# Reading an antibody interface with an SH3b domain, replacement by replacement

The target was an SH3b domain-containing protein from Cyanophyceae, possibly just one domain of it: MSDCNVRIVGRERGTRVNLRDGAGTEYSSPSYLLVGQYVNMLNNASGNRISREDSEGYTWYYVEYEPSATRGWLREDFIAPRCS

The starting binder was an antibody Fv with heavy-chain and light-chain variable domains: VH: QVQLQQSDAELVKPGASVKISCKASGYTFTSYFIHWAKQKPEQGLEWIGYIYPKNGKIKYNEKFKGKATLTADKSSSTAYMQLNSLTSEDSAVYFCKRGARGHWGQGTTLTVSS VL: DIQMTQSPASLSVSVGETVTITCRASENIDYKLAWYQQKQGKSPQLLVYAAYWLKDGVPSRFSGSGSGTQYSLKINSLQSEDFGSYYCQHSDPDNDTFGGGTRLEIK

Predicted starting complex, target first:
């Protein structure tokens, strides 16, 4: 898949969403993003979306907040289902 | 290849206890939560709780605290659910599943008959 | 706790028809919704997760939609193997809830 820009979703715009250093809630969250912000979903060298399953079977995606070049993992349910 | 094999159907009397097994294969047992669900005819699915075999973390649906006891045996890659003080309301099909959205076992039918 | 209200409870339809099943949450669940199919005598099977994403191997005639408190599963051009029961589920660390189910029967 090509790169895609997606909106962070949640109950209320401006609330925090943890940006984790691994795929799972057990990983630390050295940074956060806000509901309503956009991130780029990152691909590996083969062009495939970088993803991992956590211990619940949820898919996490590796993303980048372009303005600060901050990277981390977001669980699929915090990401709008379509690229912008 | 991922498989959860549950124990056979049980027919038991009221007041007894039963222990349902869920043997995992095709993946690293300690890497995923095991959830349990109850399904009565015409009443849909109810979540019972989960166990994380890696560290033994457990969470129960409040409705099932005292009714269900979840355990896991890492050496046999098997999760267990014990149901106590059985009544006819406990007659149902019980499923184990890997994680919240993972693979499901085939189900174990429990019939509580006086 | 979040309650999931699923409708209709049952449908009688013919092969080739288009079906829509809905699931309403008592509060905003922000796409944290899955759809399952269960054939009689079998375990439930995941169809859609995060409201929209098809699990690998699920035919493209299935699609999920919705946001906030209102979500739908659509089956275009129903096939004979699609008959059975369908359940929505909301899941997060503090709350796991299934909808009441929808039986999809041959007319």
């Amino acid at each position: 898949m090509s790169d895609c820009n997606v909106r962070i979703v949640g109950r209320e715009r401006g609330t925090r969403v943890n940006l984790r250093d691994g795929a799972g809630t057990e990983y630390s969250s050295p940074s956060y993003l806000l509901v309503g912000q956009y991130v780029n979903m990152l691909n590996n060298a083969s062009g495939n979306r970088i993803s991992r399953e956590d211990s619940e079977g949820y898919t996490w995606y590796y993303v980048e907040y372009e303005p600060s070049a901050t990277r981390g993992w977001l669980r699929e349910d915090f990401i709008a289902p379509r690229c912008s | 290849q991922v498989q959860l094999q549950q124990s056979d159907a049980e027919l038991v009397k009221p007041g007894a206890s039963v222990k349902i097994s869920c043997k995992a294969s095709g993946y690293t047992f300690t890497s995923y939560f095991i959830h349990w669900a109850k399904q009565k005819p015409e009443q849909g699915l109810e979540w019972i709780g989960y166990i994380y075999p890696k560290n033994g973390k457990i969470k129960y649906n409040e409705k099932f605290k005292g009714k269900a006891t979840l355990t896991a045996d890492k050496s046999s890659s098997t999760a267990y659910m014990q149901l106590n003080s059985l009544t006819s309301e406990d007659s149902a099909v019980y499923f184990c599943k890997r994680g919240a959205r993972g693979h499901w076992g085939q189900g174990t039918t429990l019939t509580v008959s006086s | 706790d979040i309650q999931m209200t699923q409708s209709p409870a049952s449908l009688s339809v013919s092969v080739g028809e288009t079906v829509t099943i809905t699931c309403r949450a008592s509060e905003n669940i922000d796409y944290k919704l899955a759809w399952y199919q269960q054939k009689q005598g079998k375990s439930p099977q995941l169809l859609v997760y995060a409201a929209y994403w098809l699990k690998d191997g699920v035919p493209s005639r299935f699609s999920g939609s919705g946001s906030g408190t209102q979500y739908s599963l659509k089956i275009n051009s129903l096939q004979s193997e699609d008959f059975g029961s369908y359940y929505c589920q909301h899941s997060d660390p503090d709350n796991d809830t299934f909808g009441g189910g929808t039986r999809l029967e041959i007319k």

Residues are numbered sequentially along each chain shown, without a standard antibody scheme.

The site on the target included a stretch from E53 to Y61, in which two strands flanked a loop formed by S55 and E56. A short helix carried E76 and D77, with R75, I79, A80 and P81 in strands on either side. Strand residues V6, R7 and M41 and loop residues V9, G10, R11 and R49 completed the surface.

All structures, and all verdicts on whether binding rose, fell or held steady, came from computation rather than measurement. Each design was made from the best one so far, called the working design, and compared with it. The starting Fv held that role first, although it could not be placed on the target with confidence.

## Design 1: heavy-chain R101Y and light-chain A50Q

An arginine in CDR-H3 became tyrosine, and an alanine in CDR-L2 became glutamine. Neither original residue had known contacts, since the starting complex was uncertain.

The pair was predicted to bind worse and was dropped. The binder still had no reliable placement, so neither the loss of charge nor the longer side chain could be singled out.

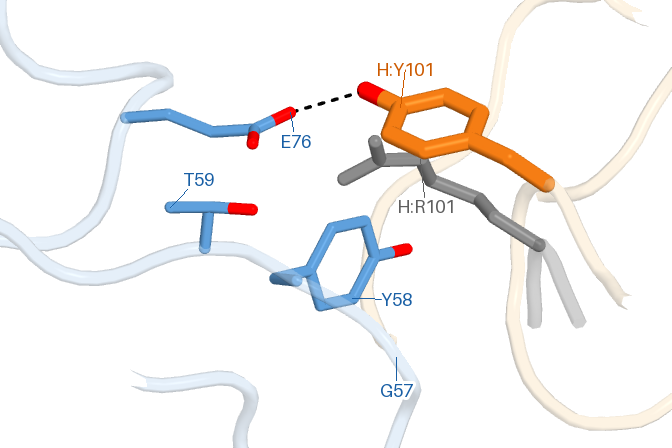
Heavy-chain R101Y is shown with target G57, Y58, T59 and E76; in close-ups the old side chain is gray, the new one orange and the target's residues blue. Dashes in these pictures mark polar contacts in a single prediction; only those that persist from model to model count as bonds in the text.

## Design 2: heavy-chain G99N

This replacement gave a side chain to a CDR-H3 glycine that had no established partner on the target.

Predicted binding was weaker, and the glycine stayed. Glycine permits backbone shapes that other residues adopt less easily, so the loop may have needed its freedom. With the complex unresolved, that remained a guess.

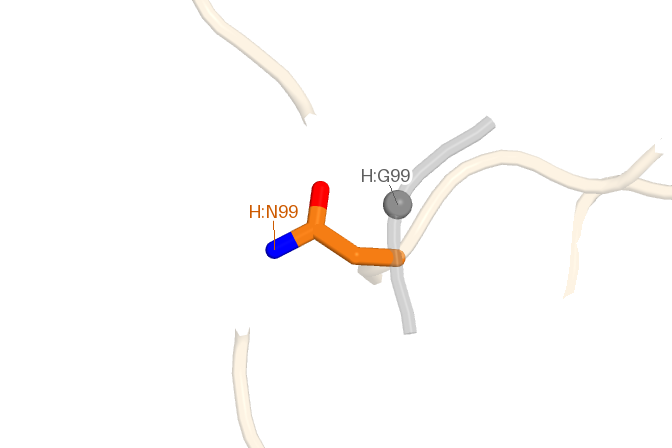
Heavy-chain G99N is shown with the old binder laid onto the new pose, and no target residue lies close enough to be drawn.

## Design 3: heavy-chain R101F and light-chain E27D

The CDR-H3 arginine became phenylalanine, while a CDR-L1 glutamate was shortened to aspartate. What either had touched was unknown.

This design was predicted to bind worse and was set aside, again without a trustworthy model. Both aromatic replacements at heavy-chain 101 had come with a second change, so they did not establish that a ring was unsuitable there.

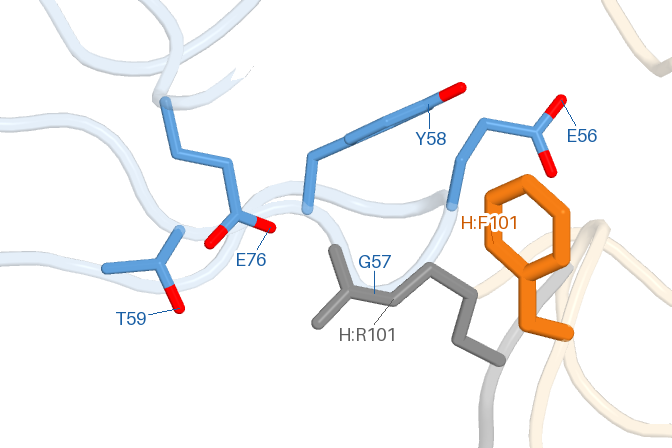
Heavy-chain R101F is shown with target E56, G57, Y58, T59 and E76.

## Design 4: light-chain Y49D and S91T

A framework tyrosine became aspartate, and a CDR-L3 serine gained a methyl group as threonine. Neither had dependable contacts beforehand.

The outcome was weaker predicted binding, so both were discarded. The orientation on the target stayed uncertain, leaving no contacts to explain the loss.

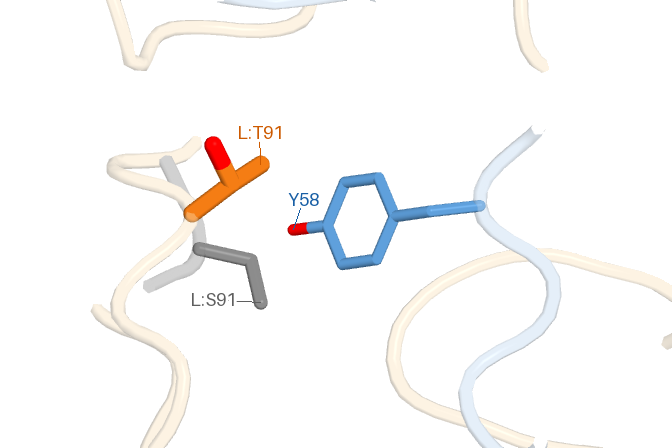
Light-chain S91T is shown with target Y58.

## Design 5: heavy-chain Y32W and light-chain Y52I

Two tyrosines without assigned partners were replaced, one in CDR-H1 by the larger tryptophan and one in CDR-L2 by the branched isoleucine.

The variant was predicted to bind worse, and both tyrosines remained. No credible complex emerged to show which change of shape mattered.

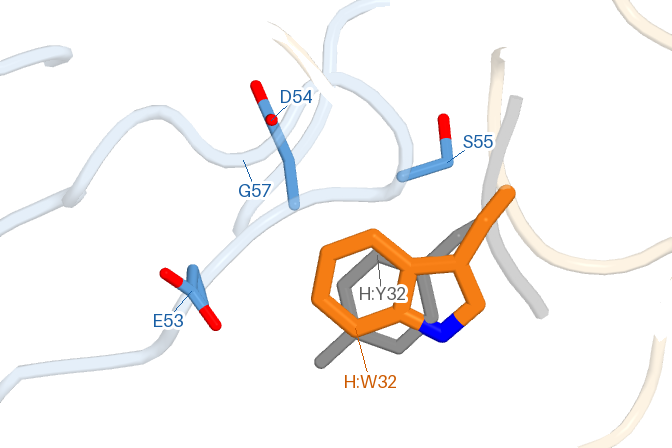
Heavy-chain Y32W is shown with target E53, D54, S55 and G57.

## Design 6: heavy-chain S31D and G99N

Here a negative charge in CDR-H1 accompanied the asparagine in CDR-H3. The contacts of the original serine and glycine were undetermined.

Predicted binding fell, and the pair was rejected. The model was still too uncertain to interpret. Since G99N had been unfavorable alone, the result said little about the aspartate.

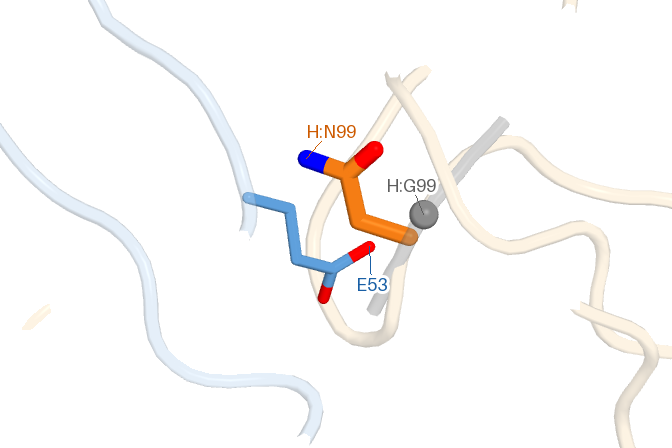
Heavy-chain G99N is shown with target E53, with the old binder laid onto the new pose.

## Design 7: light-chain Y52E

The CDR-L2 tyrosine, whose partners were unknown, became glutamate.

Predicted binding was about the same, and the working design was retained. Neither version settled convincingly on the target, so this was poor evidence that the ring would be dispensable in a formed interface.

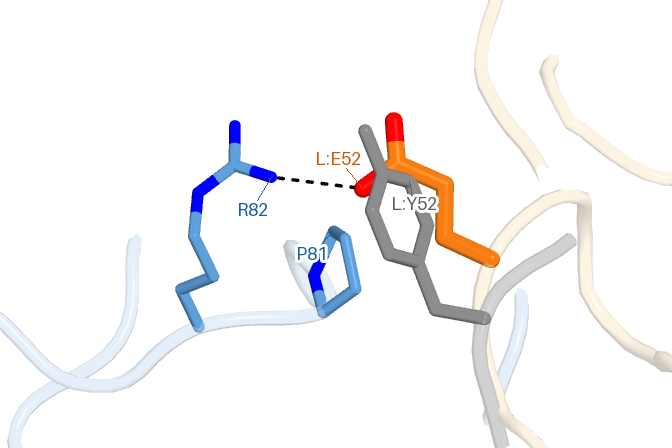
Light-chain Y52E is shown with target P81 and R82.

## Design 8: light-chain N28E

A CDR-L1 asparagine with no reliable contacts was exchanged for a longer, negatively charged glutamate.

The replacement made no real difference to predicted binding and was not kept. The placement remained doubtful, so no interaction could be assigned to the new charge.

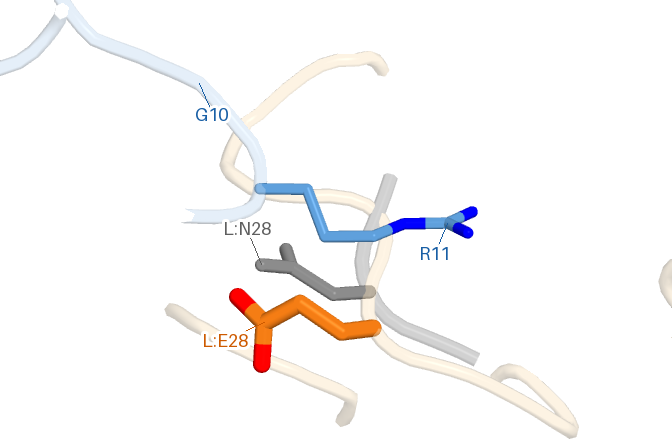
Light-chain N28E is shown with target G10 and R11.

## Design 9: heavy-chain F33Y and R101H

A CDR-H1 phenylalanine gained a hydroxyl group, and the CDR-H3 arginine became histidine. Neither old residue had a defined place against the target.

This design was predicted to bind far better and became the working design. Its contacts could now be read. Heavy-chain Y33 lay against target S55 and E56 and formed a backbone-to-backbone hydrogen bond with S55. Heavy-chain H101 rested on target Y58 and hydrogen-bonded to E76.

Histidine offers a compact ring with polar nitrogens, which plausibly suited a spot between an aromatic residue and an acid. However, neither replacement was tested alone, so the gain belonged to the pair. The bond from Y33 used its backbone and did not explain any benefit from the added hydroxyl.

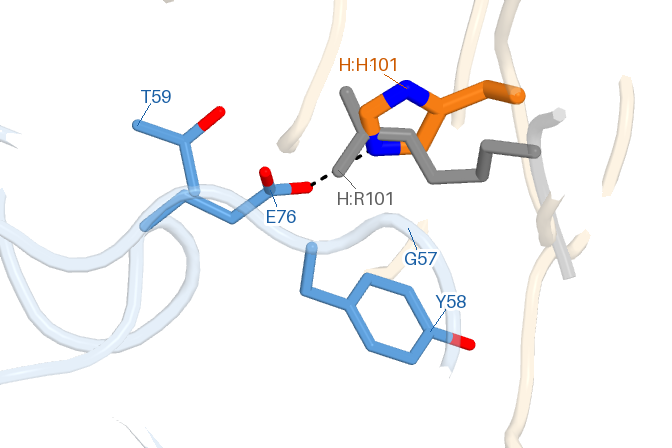
Heavy-chain R101H is shown with target G57, Y58, T59 and E76.

## Design 10: heavy-chain A100V

This CDR-H3 alanine made a backbone-to-backbone hydrogen bond with target E56 and sat against Y58. It was enlarged to valine.

Predicted binding was stronger, and V100 joined the working design. Valine kept the same bond and the same packing partner. Its extra methyl groups probably filled the space beside Y58 more fully, and its branching may have steadied the extended backbone. A better fit need not involve new partners.

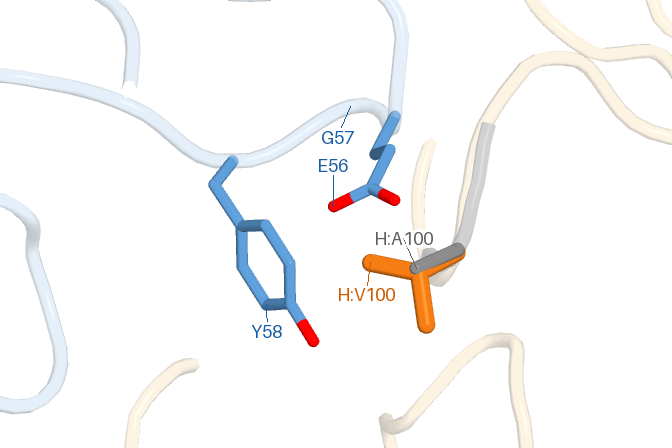
Heavy-chain A100V is shown with target E56, G57 and Y58.

## Design 11: light-chain Y49E

The framework tyrosine hydrogen-bonded to target Y61 and leaned on E76. It was replaced by glutamate.

Predicted binding was essentially unchanged, so the tyrosine stayed. Light-chain E49 hydrogen-bonded to target T59 and still touched E76, bringing like charges close together. Heavy-chain H101 lost its bond to E76, but gained one to the backbone of target G57 and packing against Y58. The new interactions may have offset the repulsion and the lost bonds.

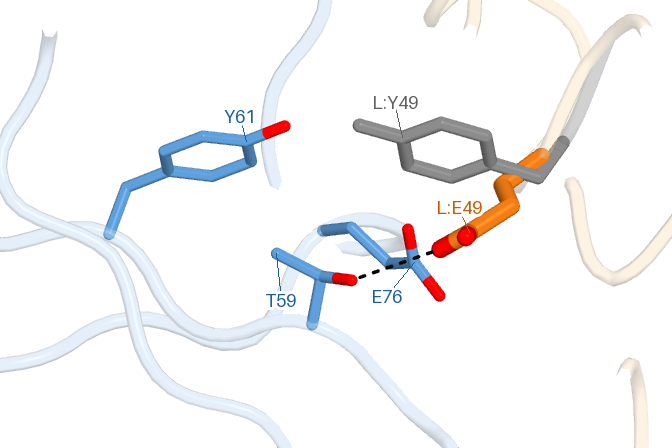
Light-chain Y49E is shown with target T59, Y61 and E76.

## Design 12: heavy-chain Y33D

Aspartate replaced the tyrosine that covered target S55 and E56 and bonded to S55 through its backbone.

The design was predicted to bind far worse and was abandoned. The backbone bond survived, but the packing on both residues disappeared. Elsewhere, heavy-chain H101 lost its hydrogen bond to target E76, light-chain D30 lost its salt bridge with R11, and light-chain Y31 came away from D77.

A short acid was probably a poor substitute for a broad ring beside an already acidic loop. The losses in both chains suggested that this position helped seat the whole Fv.

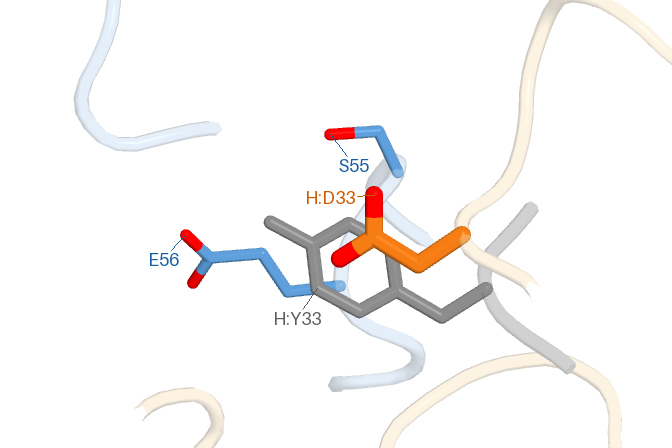
Heavy-chain Y33D is shown with target S55 and E56.

## Design 13: heavy-chain S31Y and light-chain Y49F

Heavy-chain S31, which only grazed target S55, became tyrosine. Light-chain Y49, bonded to target Y61 and resting against E76, lost its hydroxyl to become phenylalanine.

Together they gave stronger predicted binding, and both entered the working design. Heavy-chain Y31 still made only marginal contact with S55. Light-chain F49 kept the packing on E76 without the bond to Y61.

These contacts did not explain the improvement, and neither replacement could claim it alone. The result did suggest that the hydrogen bond to Y61 was not essential.

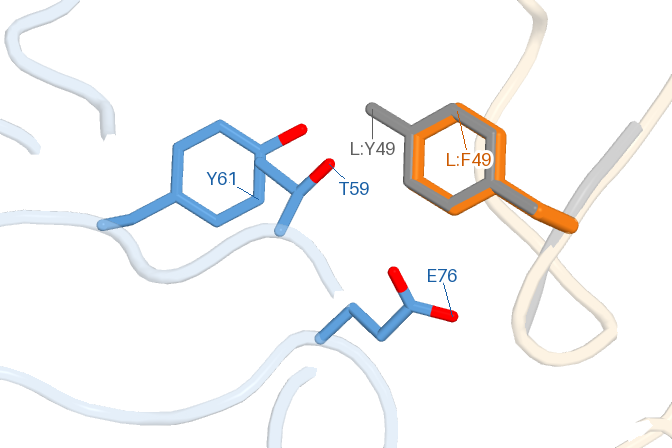
Light-chain Y49F is shown with target T59, Y61 and E76.

## Design 14: heavy-chain Y32F

This CDR-H1 tyrosine lay across target E53, D54 and S55. The replacement removed only its hydroxyl.

Predicted binding held roughly steady, and the change was not adopted. Phenylalanine covered the same residues, which implied that the ring did the useful work.

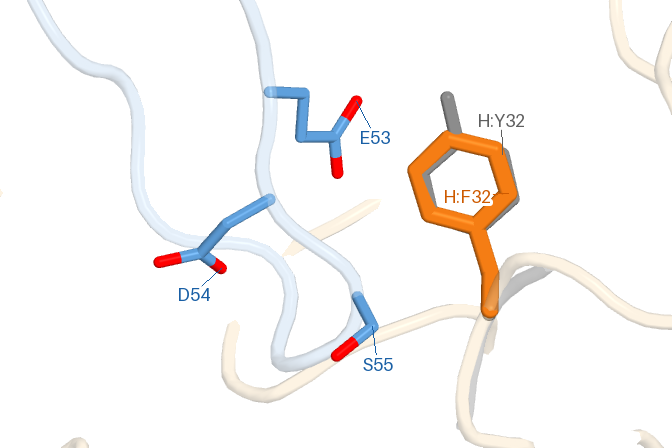
Heavy-chain Y32F is shown with target E53, D54 and S55.

## Design 15: heavy-chain Y32F and light-chain N28F

The same replacement of the tyrosine over target E53, D54 and S55 was combined with phenylalanine in place of light-chain N28, which touched target R11.

The combination was predicted to bind about as well as the working design, which was kept. Both new rings retained their predecessors' partners. An aromatic ring can stack favorably with arginine, but with Y32F neutral alone, N28F appeared to add little.

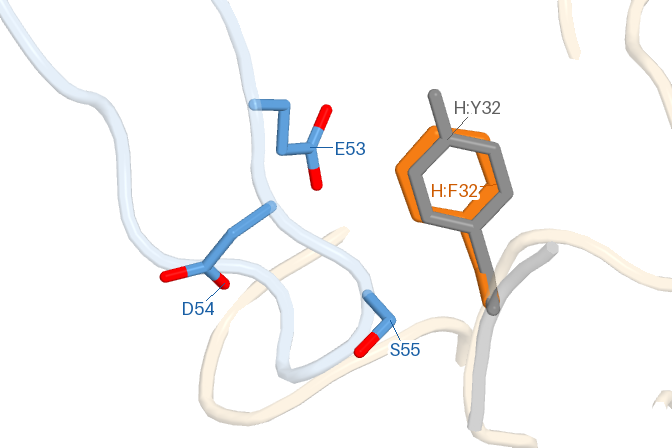
Heavy-chain Y32F is shown with target E53, D54 and S55.

## Design 16: heavy-chain H101K and light-chain F49Y

Both original residues packed against target E76, and the histidine also hydrogen-bonded to it. The histidine became lysine, and the phenylalanine reverted to tyrosine.

Predicted binding was far weaker, and neither replacement was retained. Heavy-chain K101 formed a salt bridge with target E76 and a hydrogen bond to T59, while light-chain Y49 touched E76 and hydrogen-bonded to it. Yet heavy-chain Y32 lost contact with target D54, light-chain D30 lost its salt bridge with R11, and light-chain Y52 left A80.

Attractive local bonds may therefore have come at the cost of the wider fit. Lysine was the likelier cause, since light-chain Y49 had been tolerated in earlier working designs, but the two were not separated.

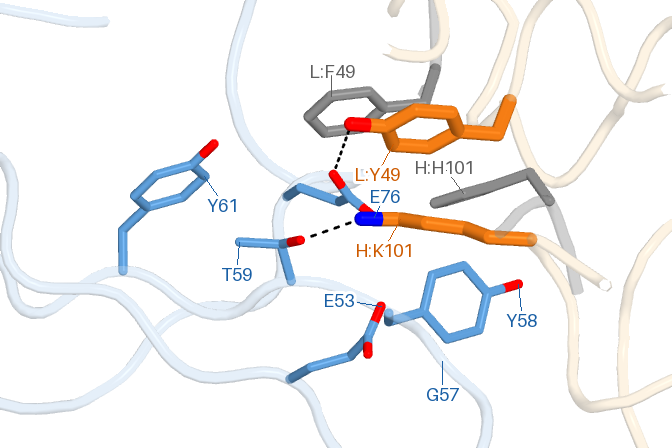
Heavy-chain H101K and light-chain F49Y are shown with target E53, G57, Y58, T59, Y61 and E76.

## The final design

The best design overall was design 13, which carried heavy-chain S31Y, F33Y, A100V and R101H with light-chain Y49F. It was predicted to bind far better than the starting Fv, and its interface was modelled with confidence.

Its sequence was: VH: QVQLQQSDAELVKPGASVKISCKASGYTFTYYYIHWAKQKPEQGLEWIGYIYPKNGKIKYNEKFKGKATLTADKSSSTAYMQLNSLTSEDSAVYFCKRGVHGHWGQGTTLTVSS VL: DIQMTQSPASLSVSVGETVTITCRASENIDYKLAWYQQKQGKSPQLLVFAAYWLKDGVPSRFSGSGSGTQYSLKINSLQSEDFGSYYCQHSDPDNDTFGGGTRLEIK

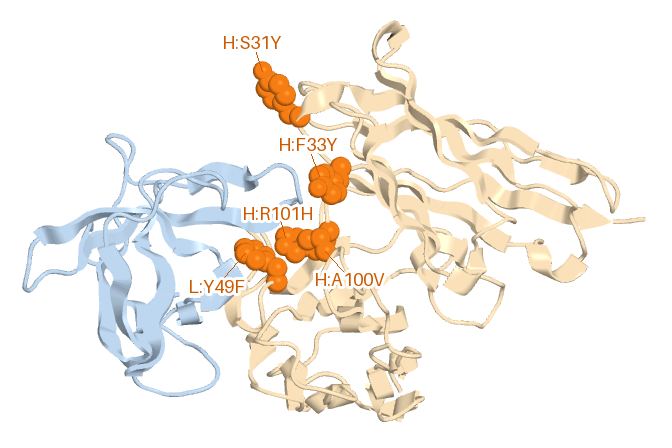
The whole final complex is shown with the target pale blue, the binder pale orange and the side chains that differ from the start as orange spheres.

## What the predictions favored for this target

Along target E53 to Y58, the predictions favored aromatic cover and backbone pairing. Heavy-chain 32 accepted tyrosine or phenylalanine, tyrosine at 33 far outperformed aspartate, and valine surpassed alanine at 100. Heavy-chain R98 added a salt bridge with E53, heavy-chain Y52 touched S55, and light-chain S91 and P93 met Y58.

Around target E76, the favored arrangement was histidine at heavy-chain 101 with phenylalanine at light-chain 49, although neither was isolated as the source of a gain. Light-chain W53 spread over target M41, Y61, E76, I79 and P81 and hydrogen-bonded to the backbones of E76 and I79, while light-chain Y52 covered A80 and P81.

At the target's V9 to R11 loop, light-chain D30 supplied an acid for R11, and light-chain Y31 laid its ring against V9, G10 and nearby D77. These two residues, like W53, were never varied, so their roles rested on the model alone.

The predictions argued against an acid at heavy-chain 33, against lysine at heavy-chain 101 combined with light-chain Y49 and, less certainly, against asparagine at heavy-chain 99. Overall, they favored close-fitting side chains that preserved contacts across both chains over extra polar bonds at a single spot.